Changing a nanobody against ribonuclease HI

The target is bacterial ribonuclease HI: MYQMYSDGGARGNPGRAATGIIIKDQTGKTLYRLSKYLGIATNNQAEYAALIQGLKFLTQKGIKIVACYLDSELVVRQLNGLYRIKDQKIKEKYQQLSLLISKFKKVTFKHIYRENNVEADKLVNQTLDKVDPVRN

The starting nanobody, numbered sequentially along its chain: EVQLVESGGGLVQTGGSLRLSCTASGSLSSFAVIGWYRQVPGTQYELVAGIFANIGNIYEDSVKGRFTISRDNAKNTLYLQMNSLKPEDTGMYYCAGLLRTVMKYSWGQGTQVTVSS

Modelled complex:
């Protein structure tokens, strides 16, 4: 089963936000590192954006079975349908994500502690560092 | 494993109506998302209408105001009322849902909807 570690974060909530994604093969070997600057977003919006980005990439690679790990317990519970979503932008992302999940044979979502998601978190911070506003 | 069986498809003239049914072999509350998807030949599946447990009812823009999704939990049955049908609504319609416990989609076999001019 392929593994996807994702993180989305903002500096401020809302604030400058980015995604970080680590994709590993069935043996735990890192195959891909993905990231993206999102502009201004909330932490939860960034977490959903990271999942969407990673799953889209996996569909393009023809991968049908993946285990997803993220350090937001709230988002995991929302994805499993246990918590109500009221934020309109999160509703839109959840709809996108649900359609993406339907293209897979199996997708799982598991909460992990932040200390076990360091590689994805590092990509988020690296991406935010690169877009420092001192540029013209 | 929950099985989904669709019925109610058929041939109808433009402007007509159809009611699709999807009976589940278990409780509809097992699904985080359950809804109707359609496949236009040569394309991917698209969500037509869905009941999302933590959001509510969601409709594709092209069917808003014409289609209504509903369910009867006692009968484990999902419905799609399709009114003011157009030729563009022609396609294979699938009942499908995301099971909470295993986070896996379950798909029905599909029912054909054909809207003639």
């Amino acid at each position: 089963m392929y593994q996807m570690y994702s993180d989305g974060g903002a500096r401020g909530n809302p604030g400058r936000a980015a995604t970080g994604i680590i994709i590993k093969d069935q043996t735990g070997k890192t195959l891909y590192r993905l990231s993206k600057y999102l502009g201004i977003a909330t932490n939860n919006q960034a977490e959903y954006a990271a999942l969407i980005q990673g799953l889209k990439f996996l569909t393009q690679k023809g991968i049908k079975i993946v285990a997803c790990y993220l350090d937001s317990e709230l988002v995991v519970r929302q994805l499993n349908g246990l918590y109500r979503i009221k934020d309109q932008k999160i509703k839109e992302k959840y709809q996108q994500l649900s359609l993406l999940i339907s293209k897979f044979k199996k997708v799982t979502f598991k909460h992990i502690y932040r200390e076990n998601n360091v590689e994805a978190d590092k990509l988020v911070n690296q991406t935010l560092d690169k877009v420092d506003p001192v540029r013209n | 494993e929950v099985q989904l069986v669709e019925s109610g498809g058929g041939l109808v003239q433009t402007g007509g109506s159809l009611r699709l049914s999807c009976t589940a072999s278990g409780s509809l509350s097992s699904f985080a998302v359950i809804g109707w998807y359609r496949q236009v030949p040569g394309t991917q599946y698209e969500l037509v209408a869905g009941i999302f447990a933590n959001i509510g009812n969601i409709y594709e823009d092209s069917v808003k105001g014409r289609f209504t999704i509903s369910r009867d939990n006692a009968k484990n049955t999902l419905y799609l009322q399709m009114n003011s049908l157009k030729p563009e609504d022609t396609g294979m319609y699938y009942c499908a849902g995301l099971l909470r416990t295993v986070m896996k989609y379950s798909w029905g076999q599909g029912t054909q909807v054909t809207v003639s001019s």

All structures and binding changes here were predicted by a computational model, not observed.

The first mutant, Y105L, was predicted to form a worse interface than the starting design. In CDR3, the tyrosine had hydrogen-bonded to the backbone of target S98 and rested against I101 and S102. Leucine offers neither a ring nor a hydroxyl, and the model could not place this mutant reliably.

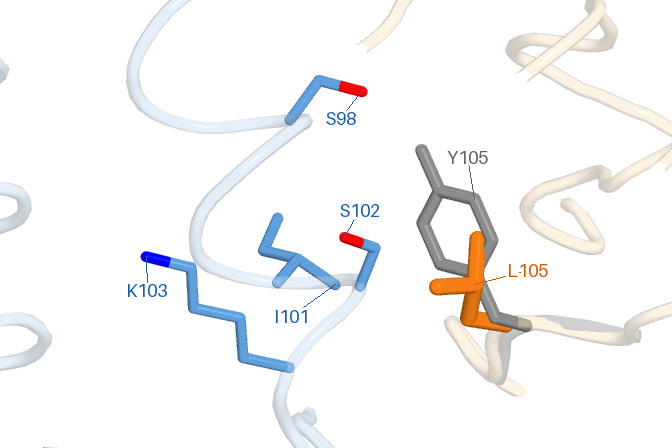
Y105L overlaid on the earlier pose near target S98, I101 and S102, with the old side chain gray, the new one orange and target residues blue. Dashes in these pictures mark polar contacts in a single prediction; the text goes by what most predictions agree on, which may be fewer bonds.

Introducing F52M/Y105W into the starting design greatly weakened predicted binding. In CDR2, F52 had lain against target Y94 and Q95. Methionine removed that ring while tryptophan enlarged the one at 105, but with the pose uncertain, neither could be singled out.

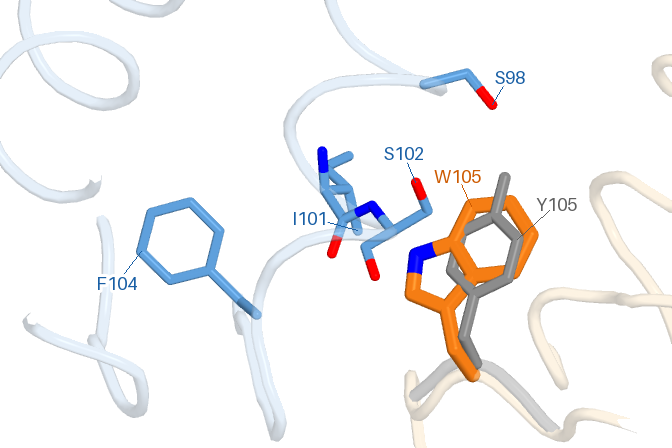
Y105W overlaid on the earlier pose near target S98, I101 and S102.

N54V came out as an improved binder in the model and became the current lead. The CDR2 asparagine had hydrogen-bonded to the backbone of target Q78 and Y83. Valine gave up those bonds, kept the contacts with G81, Y83, R84 and I85 and the backbone-to-backbone bond with I85, and added Y94. Binder I55 also reached target Q95, while binder V33 left Y94. Nonpolar packing apparently suited this spot better than the amide's bonds.

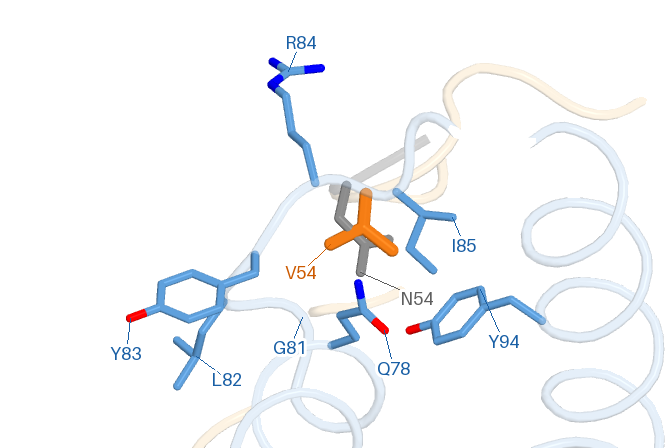
N54V among target Q78, G81, Y83, R84, I85 and Y94.

L98I/Y105H was set against the current lead, and its predicted binding was inferior. Both original CDR3 residues had touched target I101. Isoleucine branches closer to the backbone and histidine is shorter than tyrosine, so either might have loosened that patch, though no dependable pose emerged.

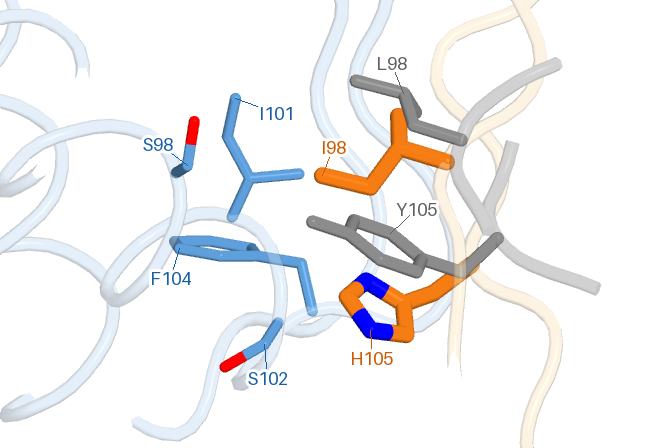
L98I/Y105H near target S98, I101 and S102.

With I55S/Y105H in place, predicted binding fell sharply. In CDR2, I55 had contacted target I85, K91, Y94 and Q95, a surface that small, polar serine would struggle to cover. The pose was unresolved, however, and Y105 had changed too.

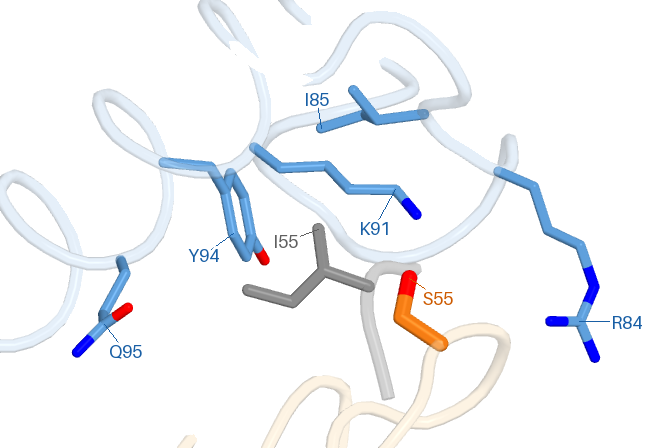
I55S overlaid on the earlier pose near target I85, K91, Y94 and Q95.

The interface of A32G/I55V/R100K was predicted to be far worse than the current lead's. A32 in CDR1 had only grazed target G81 and Y94, while R100 in CDR3 had hydrogen-bonded to the G81 backbone. All three changes trimmed side chains, and small losses may have added up, but the model settled on no clear arrangement.

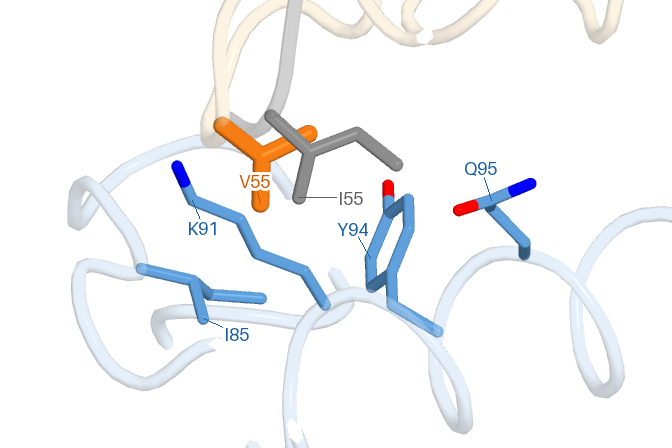
I55V near target I85, K91, Y94 and Q95.

Introducing F52V/A53T/R100W greatly weakened modelled binding. It removed the ring beside target Y94, Q95 and S98, enlarged a CDR2 residue that had skimmed G81 and R84, and replaced the arginine bonded to G81 with a bulky aromatic. Without a trustworthy pose, the cause stayed open.

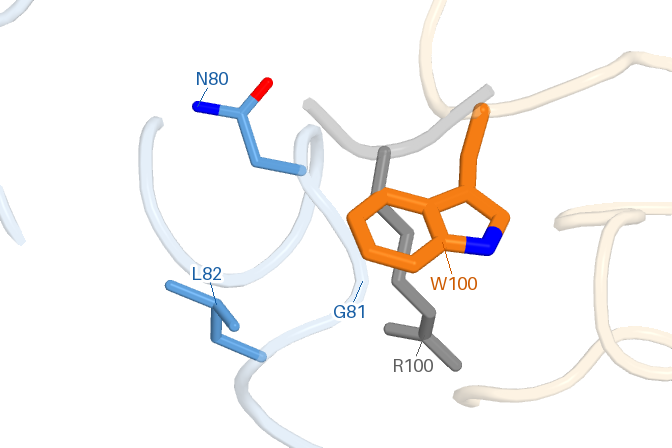
R100W near target N80, G81 and L82.

F52Y/T101G was a predicted improvement and took over as the current lead. Tyrosine kept a ring against target Y94 and Q95, though it lost S98. In CDR3, T101 had made no consistent contact, and glycine just brushed target N80. Binder V102 gained target K106, while binder I55 lost I85 and Q95. Glycine may have let the loop settle differently, but neither change was tested alone.

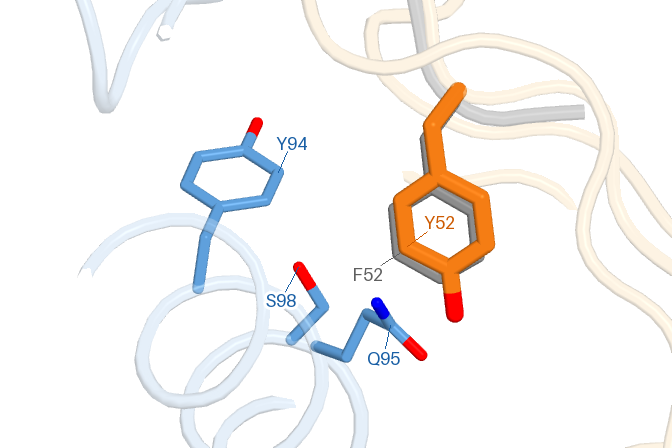
F52Y beside target Y94, Q95 and S98.

Compared with that design, A32N/I58V showed superior computed binding and became the current lead. Asparagine replaced alanine's faint contacts with a hydrogen bond to the backbone of target L79. In CDR2, V58 touched target Q95 as isoleucine had, and binder R100 lost its bond to G81. The new bond is a plausible source of the gain, although the pair was not separated.

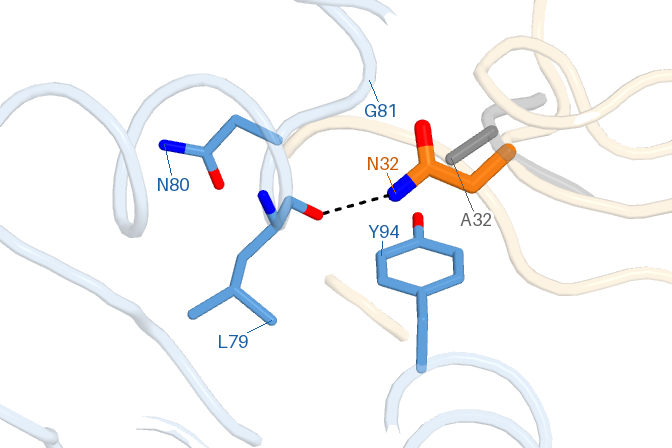
A32N near target L79, N80, G81 and Y94.

With K104S/Y105N in place, predicted binding fell. Binder position 104 remained at the fringe, near target K105. N105 hydrogen-bonded to the backbone of target S102 and F104 and still touched S102, but lost tyrosine's hold on S98 and I101. Binder L98 gained target S102 and binder M103 a backbone bond with V107, yet these additions seemingly could not replace the ring.

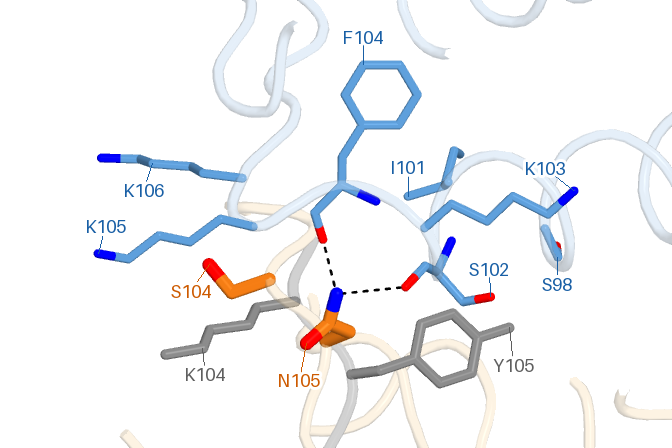
K104S/Y105N near target S98, I101, S102, F104 and K105.

V33A/A53P/R100H was predicted to make a far poorer interface than the current lead. The original residues had only light contacts, V33 with target S98, A53 with G81 and R100 with N80 and G81. Afterward, A33 had no steady partner, P53 brushed R84 and H100 brushed N80, while binder Q44 gained a hydrogen bond to target K103. These shifts do not explain so large a drop; proline may have strained CDR2.

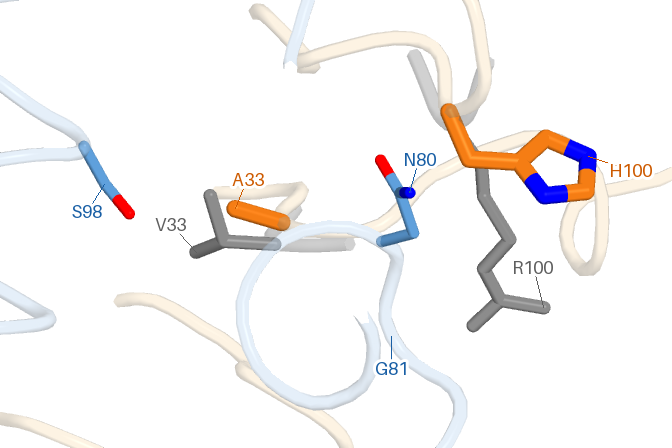
V33A/R100H near target N80, G81 and S98.

Introducing V54W/I55D weakened predicted binding severely. These two aliphatic residues had together covered target G81, Y83, R84, I85, K91 and Y94. Tryptophan may have been too large, and aspartate costly to bury against I85 and Y94, but the complex could not be modelled with confidence.

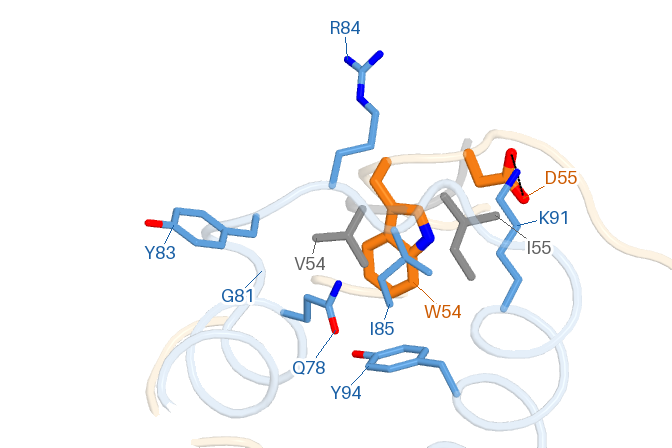
V54W/I55D near target G81, Y83, R84, I85, K91 and Y94.

V54T came out as an impaired binder in the model. Threonine has nearly valine's shape, with a hydroxyl in place of one methyl. It kept the backbone bond with target I85 but lost contact with R84 and Y94, and binder R100 regained its bond to G81. As with N54V, the comparison suggested that this site prefers a nonpolar side chain.

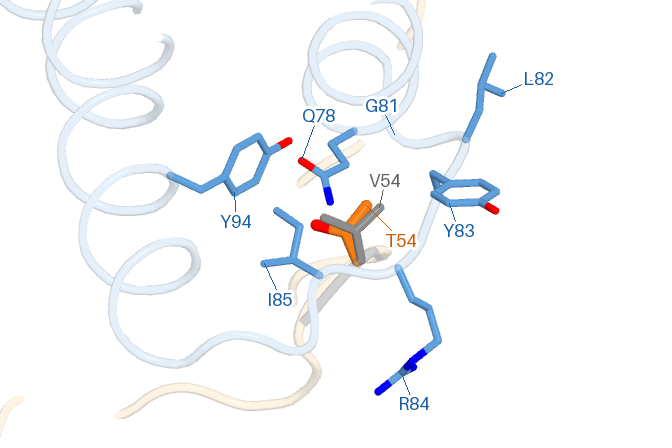
V54T among target G81, Y83, R84, I85 and Y94.

When A53V/L99Y/V102I was set against the current lead, its predicted binding was superior, and it was carried forward. V53 only skimmed target G81 and R84, and binder position 99 made no steady contact before or after. I102 turned a glancing contact with target K106 into firm packing, while binder M103 gained target I101 and a backbone-to-backbone bond with V107. A better-seated CDR3 could explain the gain, though no single change can be credited.

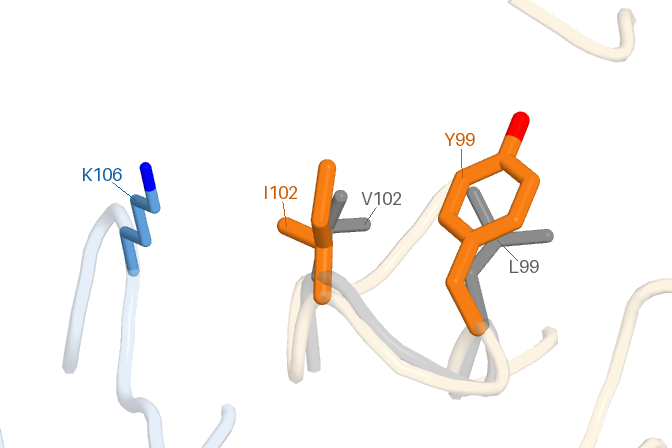
L99Y/V102I with target K106.

With Y52L/V54Q in place, computed binding fell steeply. Leucine kept target Y94 but lost Q95. Glutamine hydrogen-bonded to Y94 and the Q78 backbone and retained the I85 bond, but lost Y83 and R84; binder V33 returned to Y94. The extra bonds apparently did not make up for the lost packing.

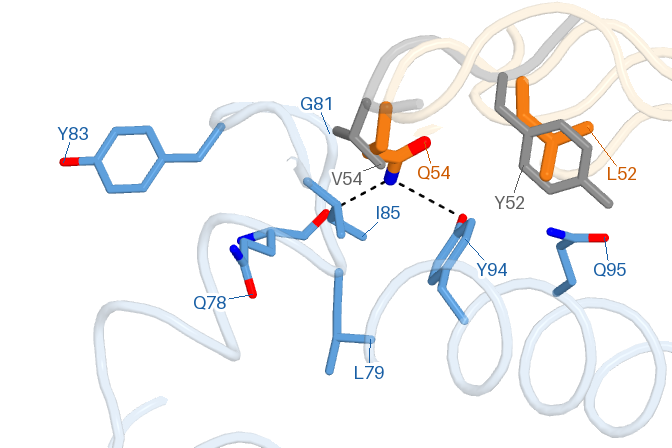
Y52L/V54Q near target Q78, Y83, I85, Y94 and Q95.

The interface of L98T was predicted to be far worse than the current lead's. Leucine had sat against target S98 and I101, whereas the shorter, more polar threonine made no lasting contact. Binder Y52 traded target Q95 for S98, binder I102 lost K106, and binder Y105 lost its packing against S98. The leucine thus seemed to support neighboring contacts as well as its own.

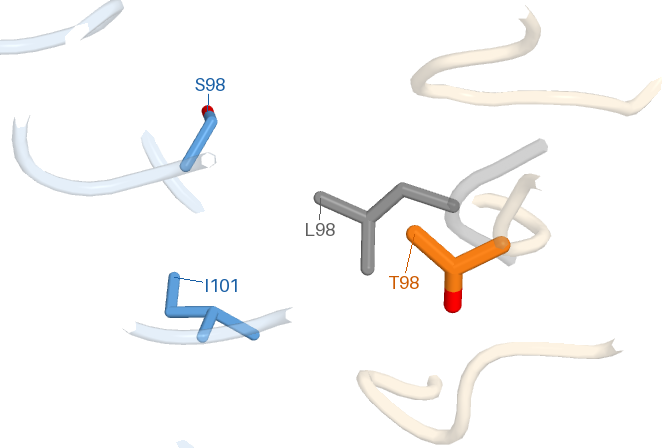
L98T near target S98 and I101.

Introducing V58T/L98R weakened predicted binding. T58 still touched target Q95. Arginine exchanged leucine's packing for a hydrogen bond to the backbone of target L79. Binder N32 gained a bond to Y94, and binder L47 and I55 reached Q95, but CDR3 lost its K106 contact, its V107 backbone bond and Y105's packing against S98. The resemblance to L98T suggested that losing leucine mattered here too.

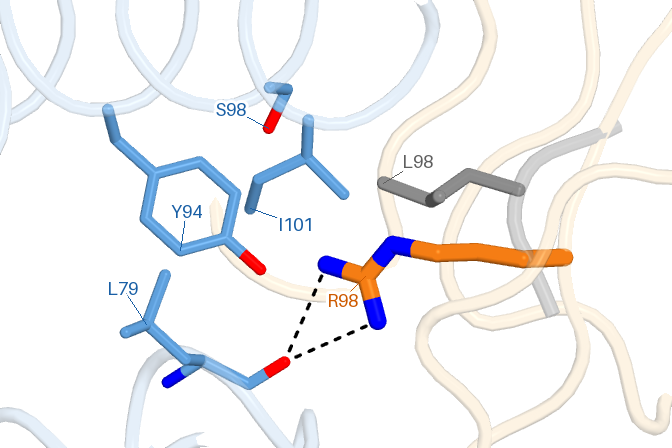
L98R near target L79, Y94, S98 and I101.

The best design combined N54V, F52Y/T101G, A32N/I58V and A53V/L99Y/V102I. It was predicted to bind far better than the start, with a confidently modelled interface.

Its sequence is: EVQLVESGGGLVQTGGSLRLSCTASGSLSSFNVIGWYRQVPGTQYELVAGIYVVIGNVYEDSVKGRFTISRDNAKNTLYLQMNSLKPEDTGMYYCAGLYRGIMKYSWGQGTQVTVSS

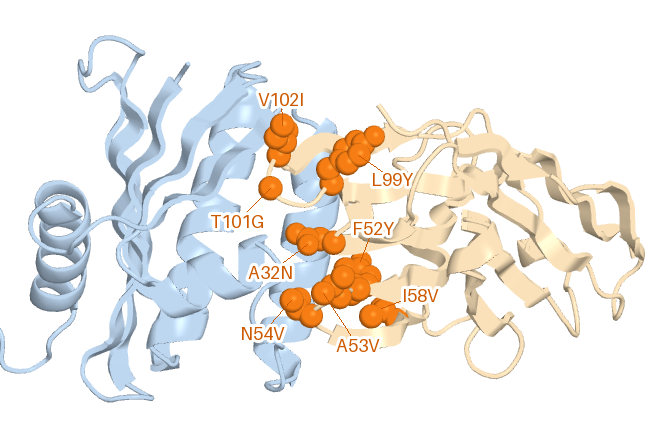
The final complex, with the target pale blue, the binder pale orange and side chains that differ from the start shown as orange spheres.

Against this target, the predictions favor a small nonpolar residue at binder position 54, nestled among target G81, Y83, R84, I85 and Y94 with its backbone bonded to I85. In CDR3 they favor leucine at 98 and tyrosine at 105, covering target S98 and I101, with the tyrosine also bonding to the S98 backbone. Single changes support these three preferences.

With less direct evidence, they favor an aromatic at 52 and aliphatic residues at 55 and 58 along the target helix bearing K91, Y94 and Q95, asparagine at 32 for the target L79 backbone, and isoleucine at 102 against target K106. Two binder residues were never varied: M103, which lay against target L79, N80, I101, V107 and F109, and framework Y37, which met target L99.

The predictions argue against polar or bulky residues at 54, polar ones at 55 or 98, and replacing the tyrosine at 105 or the ring at 52. Mutants that gained side-chain hydrogen bonds while giving up packing at these positions were consistently predicted to bind less well.